User: The target is the immunity MXAN-0049 protein domain-containing protein from Bacillales, and the chain shown may be only one domain of it. The binder is a 68-residue minibinder with three helices.

Target sequence: MKVWQLKSDLNQDFEDLQLVNFDADSDTYISPLRGIRPILNEWGEVKVFTIEEGVKNDFPKFWGDIHVPVVSEKALNIIHDLIEGQVEVLPLSHPQHKYFAIHVLNAIDAINYDNAVVKELSSGLRVSFKKYSFLPEKLIGQHIFKVYLDDRVFSRVFVSDEFKERVTSSSLEGYDFVEVWDSEKSES

Starting binder: MDDVFKIIAKFIGLFEKLLENDDATEEDIESLLKEFEEELEDFSKKSGKPISKKMKKKLITFAMNQLF

Predicted starting complex, target first:
């Protein structure tokens, strides 16, 4: 069993997205997406634009929050059964394309702290993981999820092998899957 | 606006790299934040496009929130 972090491809030829109304929309609509509180009933018209002309892709990097996945309609259709019931799909208003922010509501207390290594700043502030380790029994049937760092929701988005294989075997472009853990490797 | 945003995108990318670096310290983060603020100020001077103190603070807070 592997766990992958879902990112956007950093290829400079691909288009990236930003908020038209950054000041207003960042606090009201985007900052809450770091957590797990449902916001669909409060969702307004969130306008976005393409920062530079580039190749359209299915997983554009979103500079409203780099940890919020944004997908094309094509990507959404391909992954819909894997994400159903675990996310909110939030439409973004783009002048040319249908893009959707994926608000992952599925936070799982799945970190194995006996083997994980937390990145700690000199002040003692715990900010990320140097080494991930998961509890595989908590990941059964989980395709897209967040985890906790201590008692807070860690805003990065992780996906299963099934999610990764679905996307990589498709015609979708613009993703990057970073392997963060493999249950078959020695914990050292 | 587009040019300011390119500065923001550059520095968020640098912050993301810095946070993933096992050797990075809080002082490294503070130094990068200082460089970010200086580049925003330099852009404001050279372009003649003012960036308010409130907006600079908001952009810095936004960049920091990407670390957590």
């Amino acid at each position: 069993m592997k766990v992958w972090q879902l990112k956007s491809d950093l290829n400079q030829d691909f288009e990236d997205l930003q908020l038209v109304n950054f000041d207003a929309d960042s606090d009201t609509y985007i900052s809450p997406l770091r957590g797990i509180r449902p916001i669909l009933n409060e969702w307004g018209e969130v306008k976005v634009f393409t920062i530079e002309e580039g190749v359209k892709n299915d997983f554009p990097k979103f500079w409203g929050d780099i940890h919020v996945p944004v997908v094309s309609e094509k990507a959404l259709n391909i992954i819909h059964d894997l994400i159903e019931g675990q996310v909110e799909v939030l439409p973004l208003s783009h002048p040319q394309h249908k893009y959707f922010a994926i608000h992952v509501l599925n936070a799982i207390d799945a970190i194995n702290y006996d083997n994980a290594v937390v990145k700690e700043l000199s002040s003692g502030l715990r900010v990320s993981f140097k080494k991930y380790s998961f509890l595989p029994e908590k990941l059964i049937g989980q395709h897209i999820f967040k985890v906790y760092l201590d008692d807070r929701v860690f805003s990065r988005v992780f996906v299963s092998d099934e999610f990764k294989e679905r996307v990589t075997s498709s015609s979708l472009e613009g993703y990057d899957f970073v392997e963060v853990w493999d249950s078959e490797k020695s914990e050292s | 606006m587009d040019d300011v945003f390119k500065i923001i995108a550059k520095f968020i990318g640098l912050f993301e790299k810095l946070l993933e670096n096992d050797d990075a310290t809080e002082e490294d983060i503070e130094s990068l934040l200082k460089e970010f603020e200086e580049e925003l100020e330099d852009f404001s001077k050279k372009s003649g496009k003012p960036i308010s103190k409130k907006m600079k603070k908001k952009l810095i807070t936004f960049a920091m929130n990407q670390l957590f």

What does the site on the target look like, and how does the starting design sit on it?

Expert: The site is mixed. One target helix offers Phe22 beside two acids, Asp23 and Asp27, with Arg34 further along. A loop from Trp63 to His67 presents a large aromatic ring and Ile66. Strands add Lys7, Gln18, Phe49, Ile51, Glu52, Lys119 and Lys130, and another loop holds Leu121, Ser122 and Ser123.

The binder's first helix places Phe5 against target Gln18, Ile51 and Trp63, pairs Lys6 with Glu52, rests Ala9 and Ile12 on Trp63, and sets Glu16 by Ile66. In the loop that follows, the backbones of Asn21 and Asp22 hydrogen-bond to Lys119. On the second helix, Glu26 bonds to Ser123 and Ile29 touches Leu121. On the third, Lys58 forms salt bridges with Asp23 and Asp27, Met55 lies on Asp23, Leu59 and Phe62 cover Phe22, Asn65 reaches Arg34 through its backbone, and Gln66 holds Asp65, Ile66 and His67. The terminal Phe68 meets Val127 and Arg152.

These structures are computed, and so is every effect on binding, judged from how a structure prediction model rates the interface; nothing here is measured.

User: Take Ala9Asn + Ile12Leu, both on the first helix. One adds a polar group, the other reshapes a greasy side chain. What does the model say?

Expert: The predicted effect is neutral, so the starting design stays the incumbent. Both old side chains rest on target Trp63, and so do both new ones. Leucine is about as large and oily as isoleucine, which probably explains why little changes there, and asparagine is at least tolerated in this pairing.

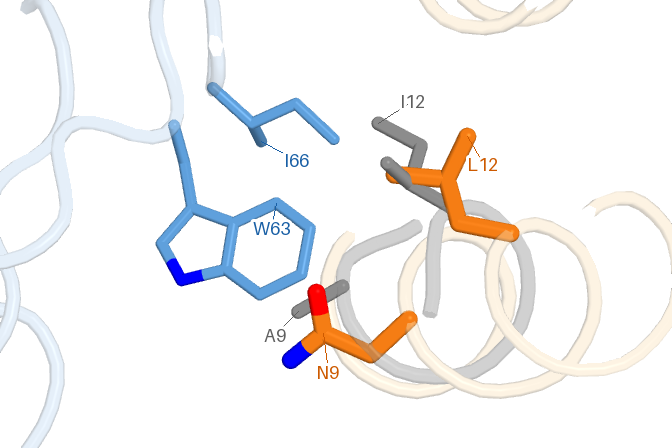
Binder substitutions Ala9Asn and Ile12Leu near target Trp63 and Ile66, with old side chains in gray, new ones in orange and target residues in blue. Each close-up shows one of several predicted models, with close polar atoms joined by dashes; only those that persist from model to model count as bonds in the text.

User: Now Gly13Asp + Leu59Arg. Position 13 is on the first helix and 59 on the third; both gain a charge.

Expert: This mutant is predicted to weaken binding, and the incumbent stays. Gly13 has no steady partner on the target, while Leu59 lies on Phe22. The model doesn't place the mutant reliably, so its new contacts can't be read. A likely factor is that charged arginine is a poor replacement for an oily side chain on Phe22, but the two substitutions aren't separated.

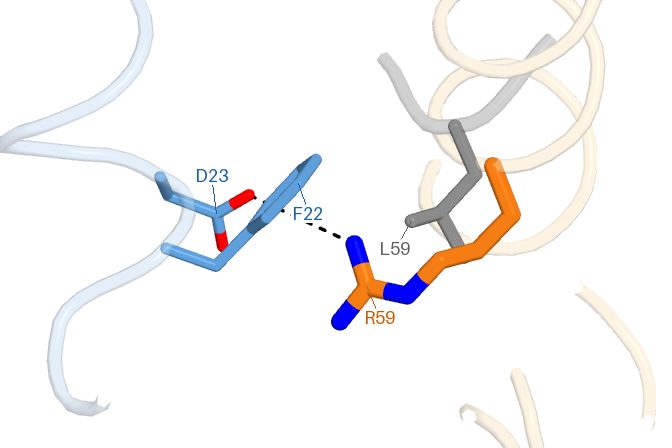
Binder substitution Leu59Arg beside target Phe22 and Asp23.

User: What about Phe5Val + Gln66Arg? The first trims an aromatic near the start of helix one; the second puts a positive charge near the end of helix three.

Expert: By the model, this mutant is less likely to bind than the incumbent, which is kept. Phe5 covers Gln18, Ile51 and Trp63 on the target. Gln66 touches Asp65 and Ile66, its side chain bonds to the backbone of Ile66, and its own backbone bonds to His67. The mutant's pose is too uncertain to show what survives. Valine is smaller than phenylalanine and probably fills less of that oily patch; the arginine's share is unknown.

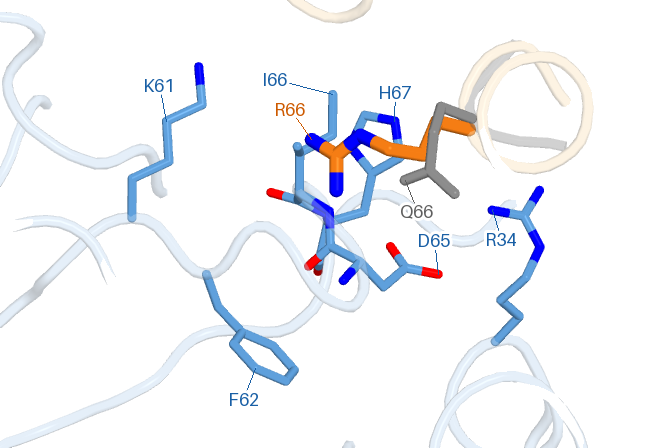
Binder substitution Gln66Arg, laid onto the earlier design's pose, near target Arg34, Lys61, Phe62, Asp65, Ile66 and His67.

User: Consider Ile12Leu + Lys58Arg + Phe62Leu. Position 12 is on the first helix, the others on the third. Each seems a fairly close relative of the original.

Expert: The predicted effect is negative, and the incumbent doesn't change. Lys58 pairs with target Asp23 and Asp27, and Phe62 rests on Phe22 and Gly64. No dependable pose emerges for the mutant. Ile12Leu is neutral alongside Ala9Asn, so suspicion falls on the other two. Losing the aromatic ring at 62 may matter, since arginine keeps the positive charge at 58, but nothing here isolates either.

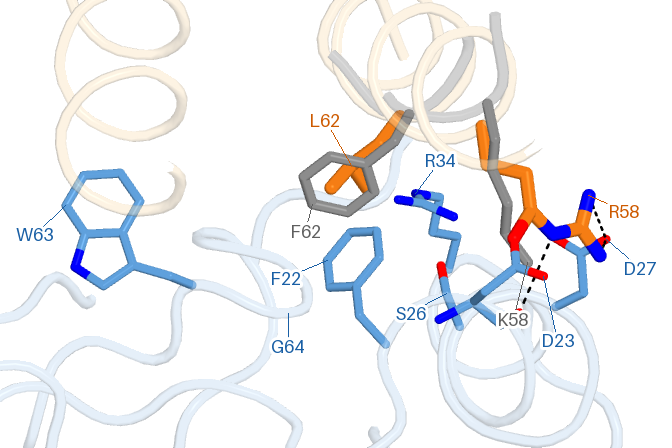
Binder substitutions Lys58Arg and Phe62Leu near target Phe22, Asp23, Ser26, Asp27, Arg34, Trp63 and Gly64.

User: And Ile12Thr + Asn21Thr + Glu26Arg? That covers helix one, the loop after it and helix two.

Expert: The model expects weaker binding, so the incumbent remains. Ile12 sits on target Trp63, Asn21 bonds to Lys119 through its backbone, and Glu26 holds Ser123 and touches Leu121. Again the mutant can't be placed with confidence. Threonine is smaller and more polar than isoleucine, which plausibly suits Trp63 less, and arginine reverses the charge at 26. Their separate effects can't be told apart.

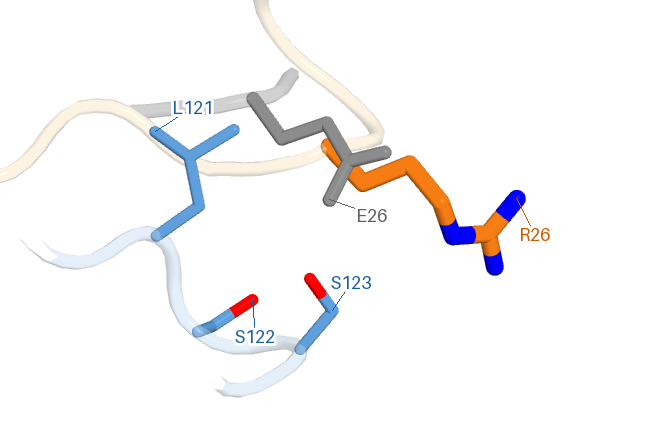
Binder substitution Glu26Arg near target Leu121, Ser122 and Ser123.

User: Next, Phe62His + Asn65Leu + Phe68Gln, all toward the binder's C-terminal end. Two aromatics become more polar, and one polar residue becomes oily.

Expert: This mutant is predicted to strengthen binding and becomes the incumbent, carrying all three substitutions. His62 still covers target Phe22 and Gly64 and now also bonds to the backbone of Trp63. Leu65 keeps the backbone bond to Arg34. Gln68 gives up Val127, and its backbone bonds to Arg156 instead of Arg152. Histidine can be both aromatic and polar, a plausible source of the gain, though the three changes arrive together.

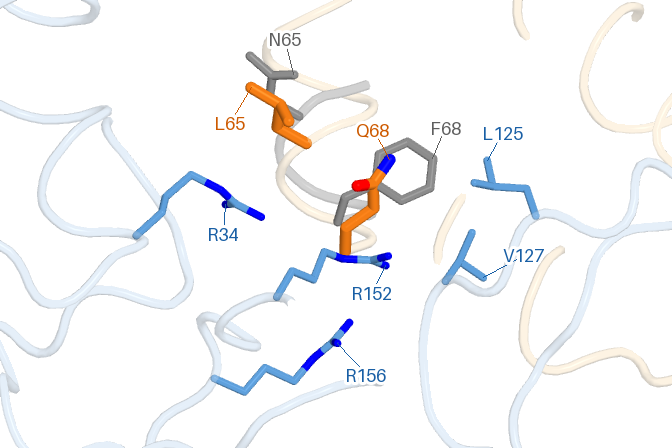
Binder substitutions Asn65Leu and Phe68Gln near target Arg34, Leu125, Val127, Arg152 and Arg156.

User: On that new incumbent, try Asp22Ala + Glu26Tyr + Leu65Tyr: a loop residue, one on helix two and one on helix three.

Expert: The predicted effect is strongly negative, and the incumbent is retained. Asp22 makes only light contact with target Lys119 and Lys130, Glu26 bonds to Ser122 and Ser123, and Leu65 reaches Arg34 through its backbone. The mutant has no trustworthy pose. Two acids near lysines and serines disappear at once, which may contribute, but the share of each substitution is open.

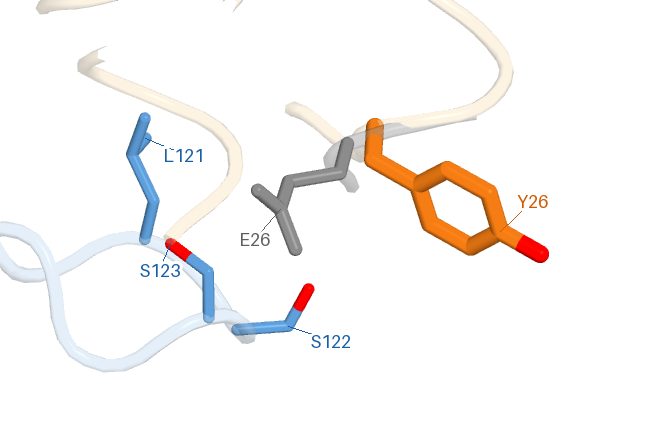
Binder substitution Glu26Tyr, laid onto the earlier design's pose, near target Leu121, Ser122 and Ser123.

User: Gly13Leu + Leu67Ile, then. Position 13 gains an oily side chain on helix one, and 67 changes shape near the end of helix three.

Expert: By the model, this mutant is much more likely to bind; it becomes the incumbent with both substitutions. Gly13 had no steady partner, whereas Leu13 rests on target Trp63. Ile67 loses the backbone bond to Arg156 and only grazes Val127 and Arg156. The added oily contact with Trp63 is the likelier source of the gain, an inference because the pair isn't split.

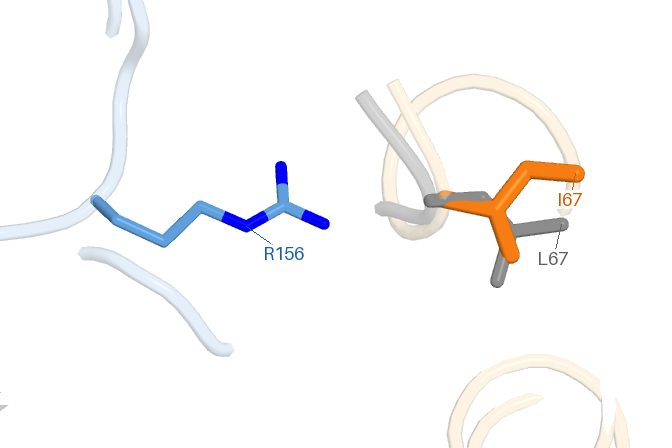
Binder substitution Leu67Ile beside target Arg156.

User: How about Glu16Asp + His62Phe? One shortens an acid on helix one; the other restores the starting residue on helix three.

Expert: The model predicts much weaker binding, and the incumbent holds. Asp16 keeps what Glu16 has, a salt bridge with target Lys7 and contact with Ile66. Phe62 still covers Phe22 and Gly64 but loses the bond to the Trp63 backbone, as its ring has no polar group to offer. That missing bond is the visible difference, though it may not account for so large a drop.

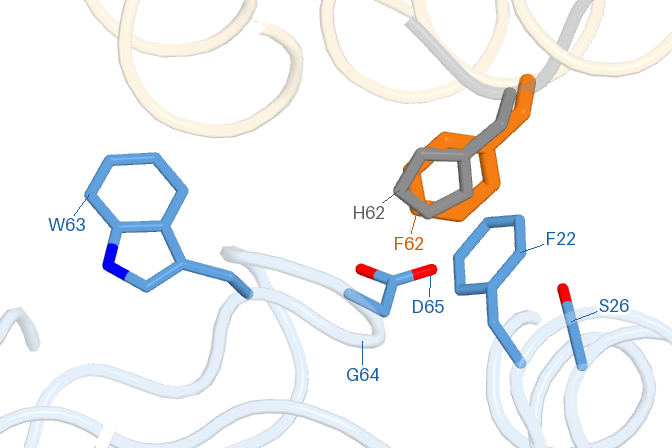
Binder substitution His62Phe near target Phe22, Ser26, Trp63, Gly64 and Asp65.

User: Suppose position 62 takes a positive charge instead: Leu19Val + His62Lys, on helices one and three.

Expert: Binding is again predicted to weaken greatly, leaving the incumbent in place. Position 19 touches the target lightly either way, shifting from Lys119 and Val127 to Lys119 and Ser128. Lys62 stays on Phe22 and gains Ser26, Ser31 and a salt bridge with Asp27, but gives up Gly64 and the Trp63 backbone. The new polar contacts apparently don't make up for those lost, if position 62 is the cause.

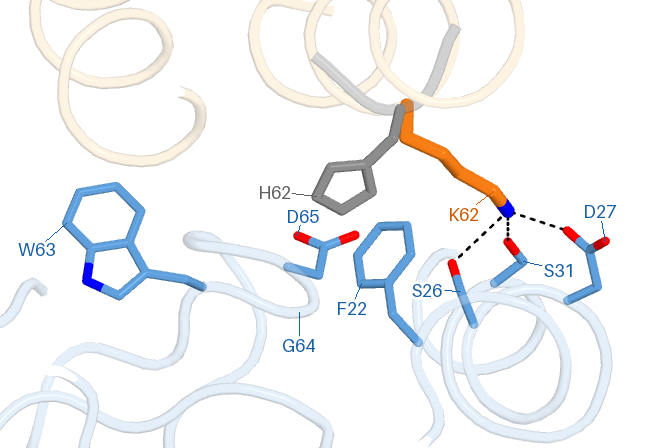
Binder substitution His62Lys near target Phe22, Ser26, Asp27, Ser31, Trp63, Gly64 and Asp65.

User: Glu16Arg + Glu26Tyr removes an acid from helix one and another from helix two. What follows?

Expert: A large negative effect is predicted, so the incumbent stays. Glu16 pairs with target Lys7 and touches Ile66; Glu26 bonds to Ser122 and the Ser123 backbone. The mutant's placement is too unsure to compare. Arginine at 16 would set like charge near Lys7, a plausible problem, while tyrosine at 26 again appears in a mutant that does much worse, never alone.

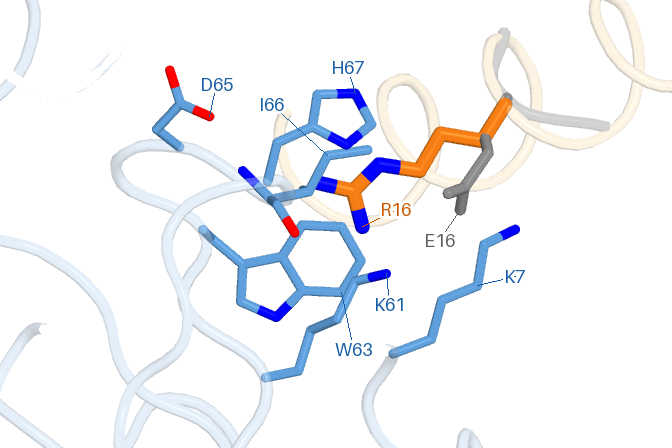
Binder substitution Glu16Arg, laid onto the earlier design's pose, near target Lys7, Lys61, Trp63, Asp65, Ile66 and His67.

User: Ile12Trp + Leu19Arg next, both on helix one. One side chain grows much larger, the other gains charge.

Expert: This mutant is much less likely to bind, by the model, and the incumbent is unchanged. Ile12 rests on target Trp63 and Ile66, and Leu19 lightly meets Lys119 and Val127. With no reliable pose for the mutant, only chemistry can guide a guess: tryptophan may be too bulky at 12, and arginine brings positive charge near Lys119.

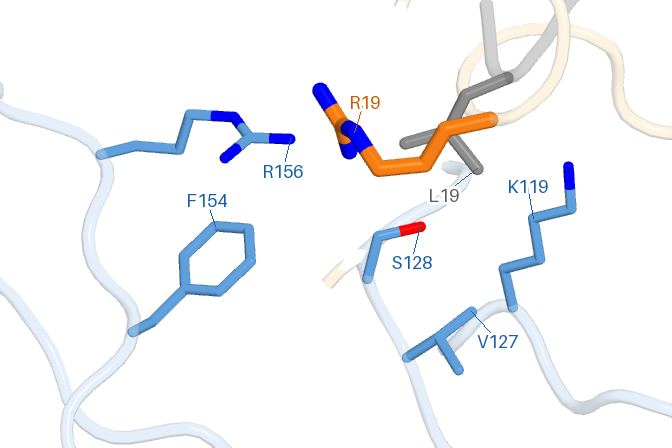
Binder substitution Leu19Arg near target Lys119, Val127, Ser128, Phe154 and Arg156.

User: Try Glu26Asp + Leu59Met. Helix two keeps its acid in a shorter form, and helix three swaps one oily residue for another.

Expert: The predicted effect is positive, and this mutant becomes the incumbent, keeping both substitutions. Asp26 bonds to the side chains and backbones of both target serines, 122 and 123, where Glu26 managed fewer of these. Met59 stays on Phe22, and Met55 now touches Phe22 too. A shorter acid seems to suit the serine loop, though Met59 could share the credit.

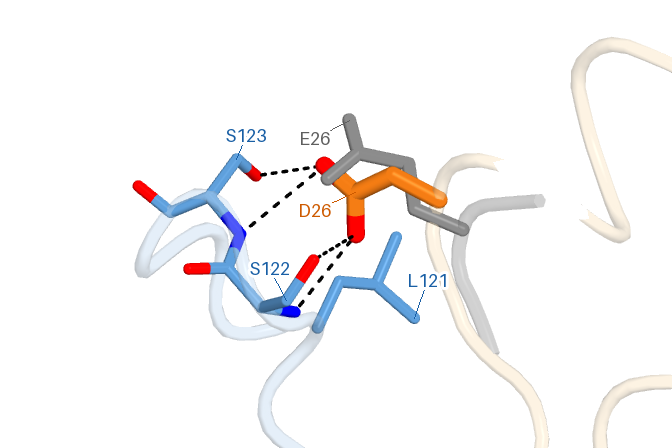
Binder substitution Glu26Asp near target Leu121, Ser122 and Ser123.

User: Ala9Asn + His62Lys revisits two positions in new company, on helices one and three. Does the background change the answer?

Expert: No; the model still predicts much weaker binding, and the incumbent remains. Asn9 keeps target Trp63 and gains a bond to Gln18. Lys62 again finds Asp27, Ser26 and Ser31 while losing Gly64 and the Trp63 backbone. Elsewhere, Lys6 leaves Ile51, Met55 leaves Phe22, and Lys58 loses its bond to the Asp23 backbone. Since Ala9Asn is neutral in its earlier pairing, Lys62 is the likelier culprit.

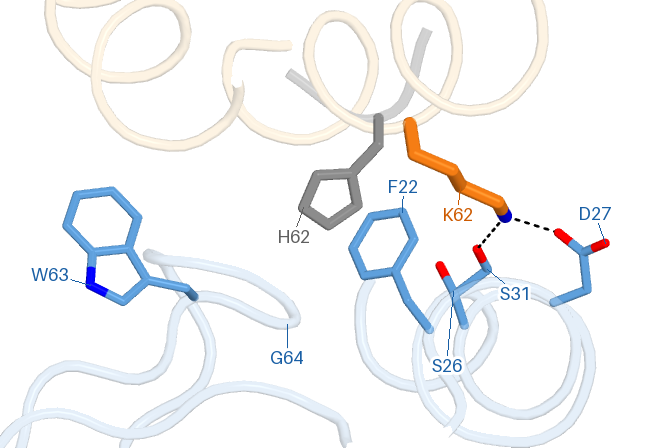
Binder substitution His62Lys near target Phe22, Ser26, Asp27, Ser31, Trp63 and Gly64.

User: Met55Leu + Thr61Ala, both on helix three: one oily residue for another, and a small polar one made smaller and plainer.

Expert: The model sees essentially no change, so the incumbent is kept. Leu55 stays on target Asp23 but lets go of Phe22. Position 61 has no steady partner before or after, and Leu65 gains contact with Arg34. Leucine and methionine are similarly oily, which fits the flat result.

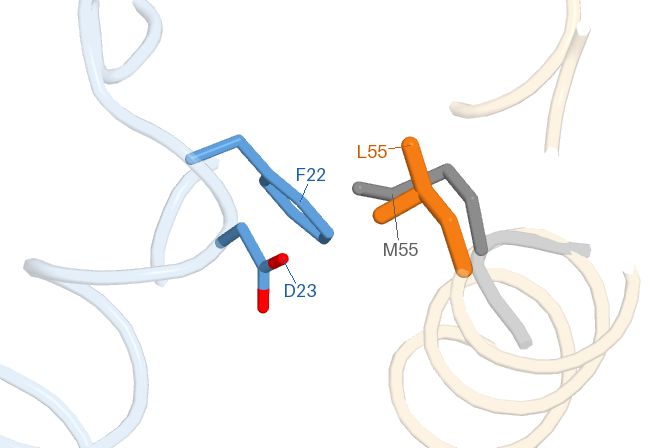
Binder substitution Met55Leu near target Phe22 and Asp23.

User: Then Ala9Ser + Glu16Tyr, both on helix one. An acid gives way to a large aromatic with a hydroxyl.

Expert: The mutant is predicted to bind far less well, and the incumbent stays. Ser9 remains on target Trp63. Tyr16 replaces the salt bridge to Lys7 with a hydrogen bond and adds contact with Leu10 and His67; Leu19 also gains Lys119, while Ile12 loses Ile66. By contacts alone this looks richer, so they don't explain the size of the drop. Loss of the negative charge facing Lys7 is one possible reason.

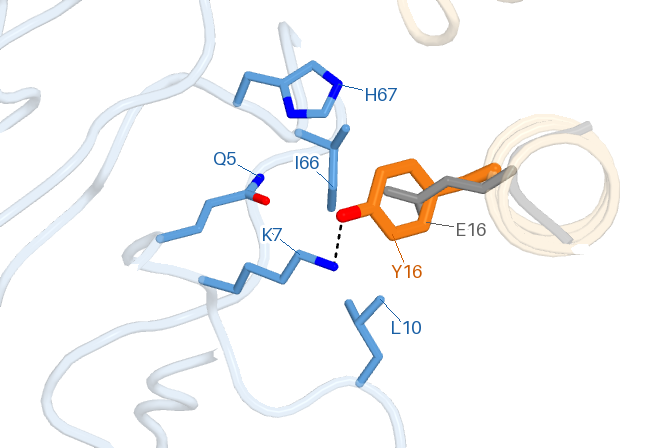
Binder substitution Glu16Tyr near target Gln5, Lys7, Leu10, Ile66 and His67.

User: And Phe5Lys + Asn21Arg, on helix one and the loop after it, each gaining positive charge?

Expert: The predicted effect is negative, and the incumbent stands. Phe5 lies against target Gln18, Phe22, Phe49 and Ile51. Lys5 keeps Gln18 and Phe49 and gains hydrogen bonds to Gln18 and the Val20 backbone, but loses Phe22 and Ile51. Arg21 keeps the backbone bond to Lys119. Lys6 also loses its salt bridge with Glu52, although Glu16 gains one with target Lys61. A charged side chain probably serves this oily patch less well than an aromatic one.

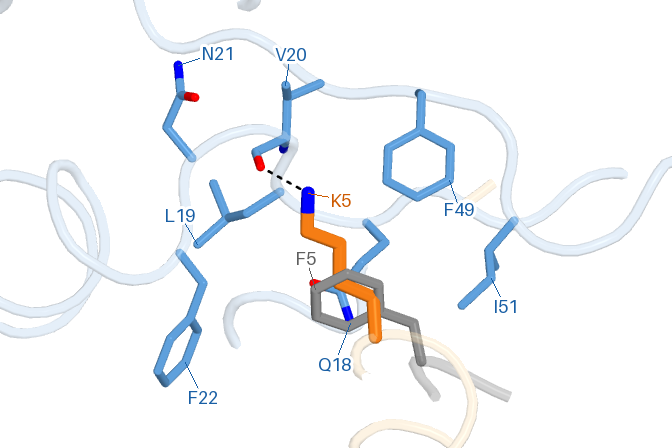
Binder substitution Phe5Lys near target Gln18, Leu19, Val20, Asn21, Phe22, Phe49 and Ile51.

User: Which design stands as the overall best, and how does it differ from the start?

Expert: It is the mutant that brought in Glu26Asp + Leu59Met. Relative to the start it carries Gly13Leu, Glu26Asp, Leu59Met, Phe62His, Asn65Leu, Leu67Ile and Phe68Gln. The model rates it far more likely to bind than the starting design and is confident in the interface, but whether it really binds is unknown.

Final binder: MDDVFKIIAKFILLFEKLLENDDATDEDIESLLKEFEEELEDFSKKSGKPISKKMKKKMITHAMLQIQ

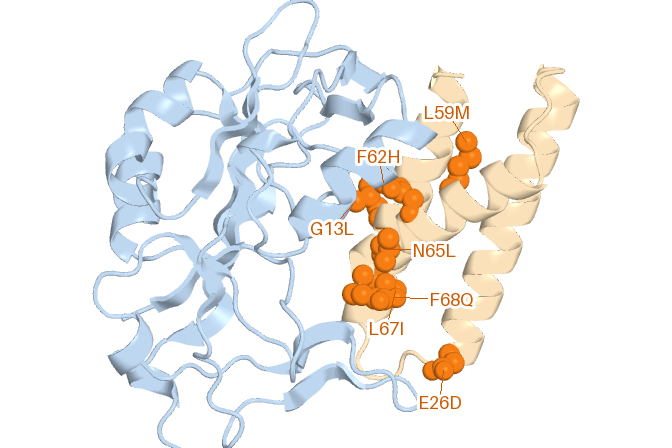
The whole final complex, with the target in pale blue, the binder in pale orange and the side chains that differ from the start as orange spheres.

User: So what does this target want from a binder?

Expert: The predictions favor an oily face on helix one. Phe5 belongs on the patch around target Phe22, Phe49 and Ile51; both valine and lysine there come with weaker predictions. Around Trp63, Ile12 and Leu13 do the work. Leucine is tolerated at 12, while threonine and tryptophan appear only in weaker mutants, and Asp13 does too. Position 9 tolerates asparagine in one pairing.

Acids suit two places. Glu16 faces target Lys7, and its arginine and tyrosine replacements coincide with large predicted losses; aspartate does too, but alongside His62Phe, so its own effect is unclear. At 26, aspartate looks best for Ser122 and Ser123, while arginine and tyrosine are better avoided.

On helix three, Lys58 answers Asp23 and Asp27, and the one arginine tried there sits in a weaker mutant. Position 59 wants an uncharged, oily side chain on Phe22. His62 combines contact with Phe22 and a bond to the Trp63 backbone, and phenylalanine or lysine in its place accompanies a large predicted loss each time. Gln66 is worth keeping, though its only replacement comes with Phe5Val.

Most substitutions are tested in company, so these are leanings, not proofs. The broad pattern is to match oil with oil and charge with opposite charge, and to be wary of trading an established contact for a new one: added contacts alone don't guarantee a better prediction.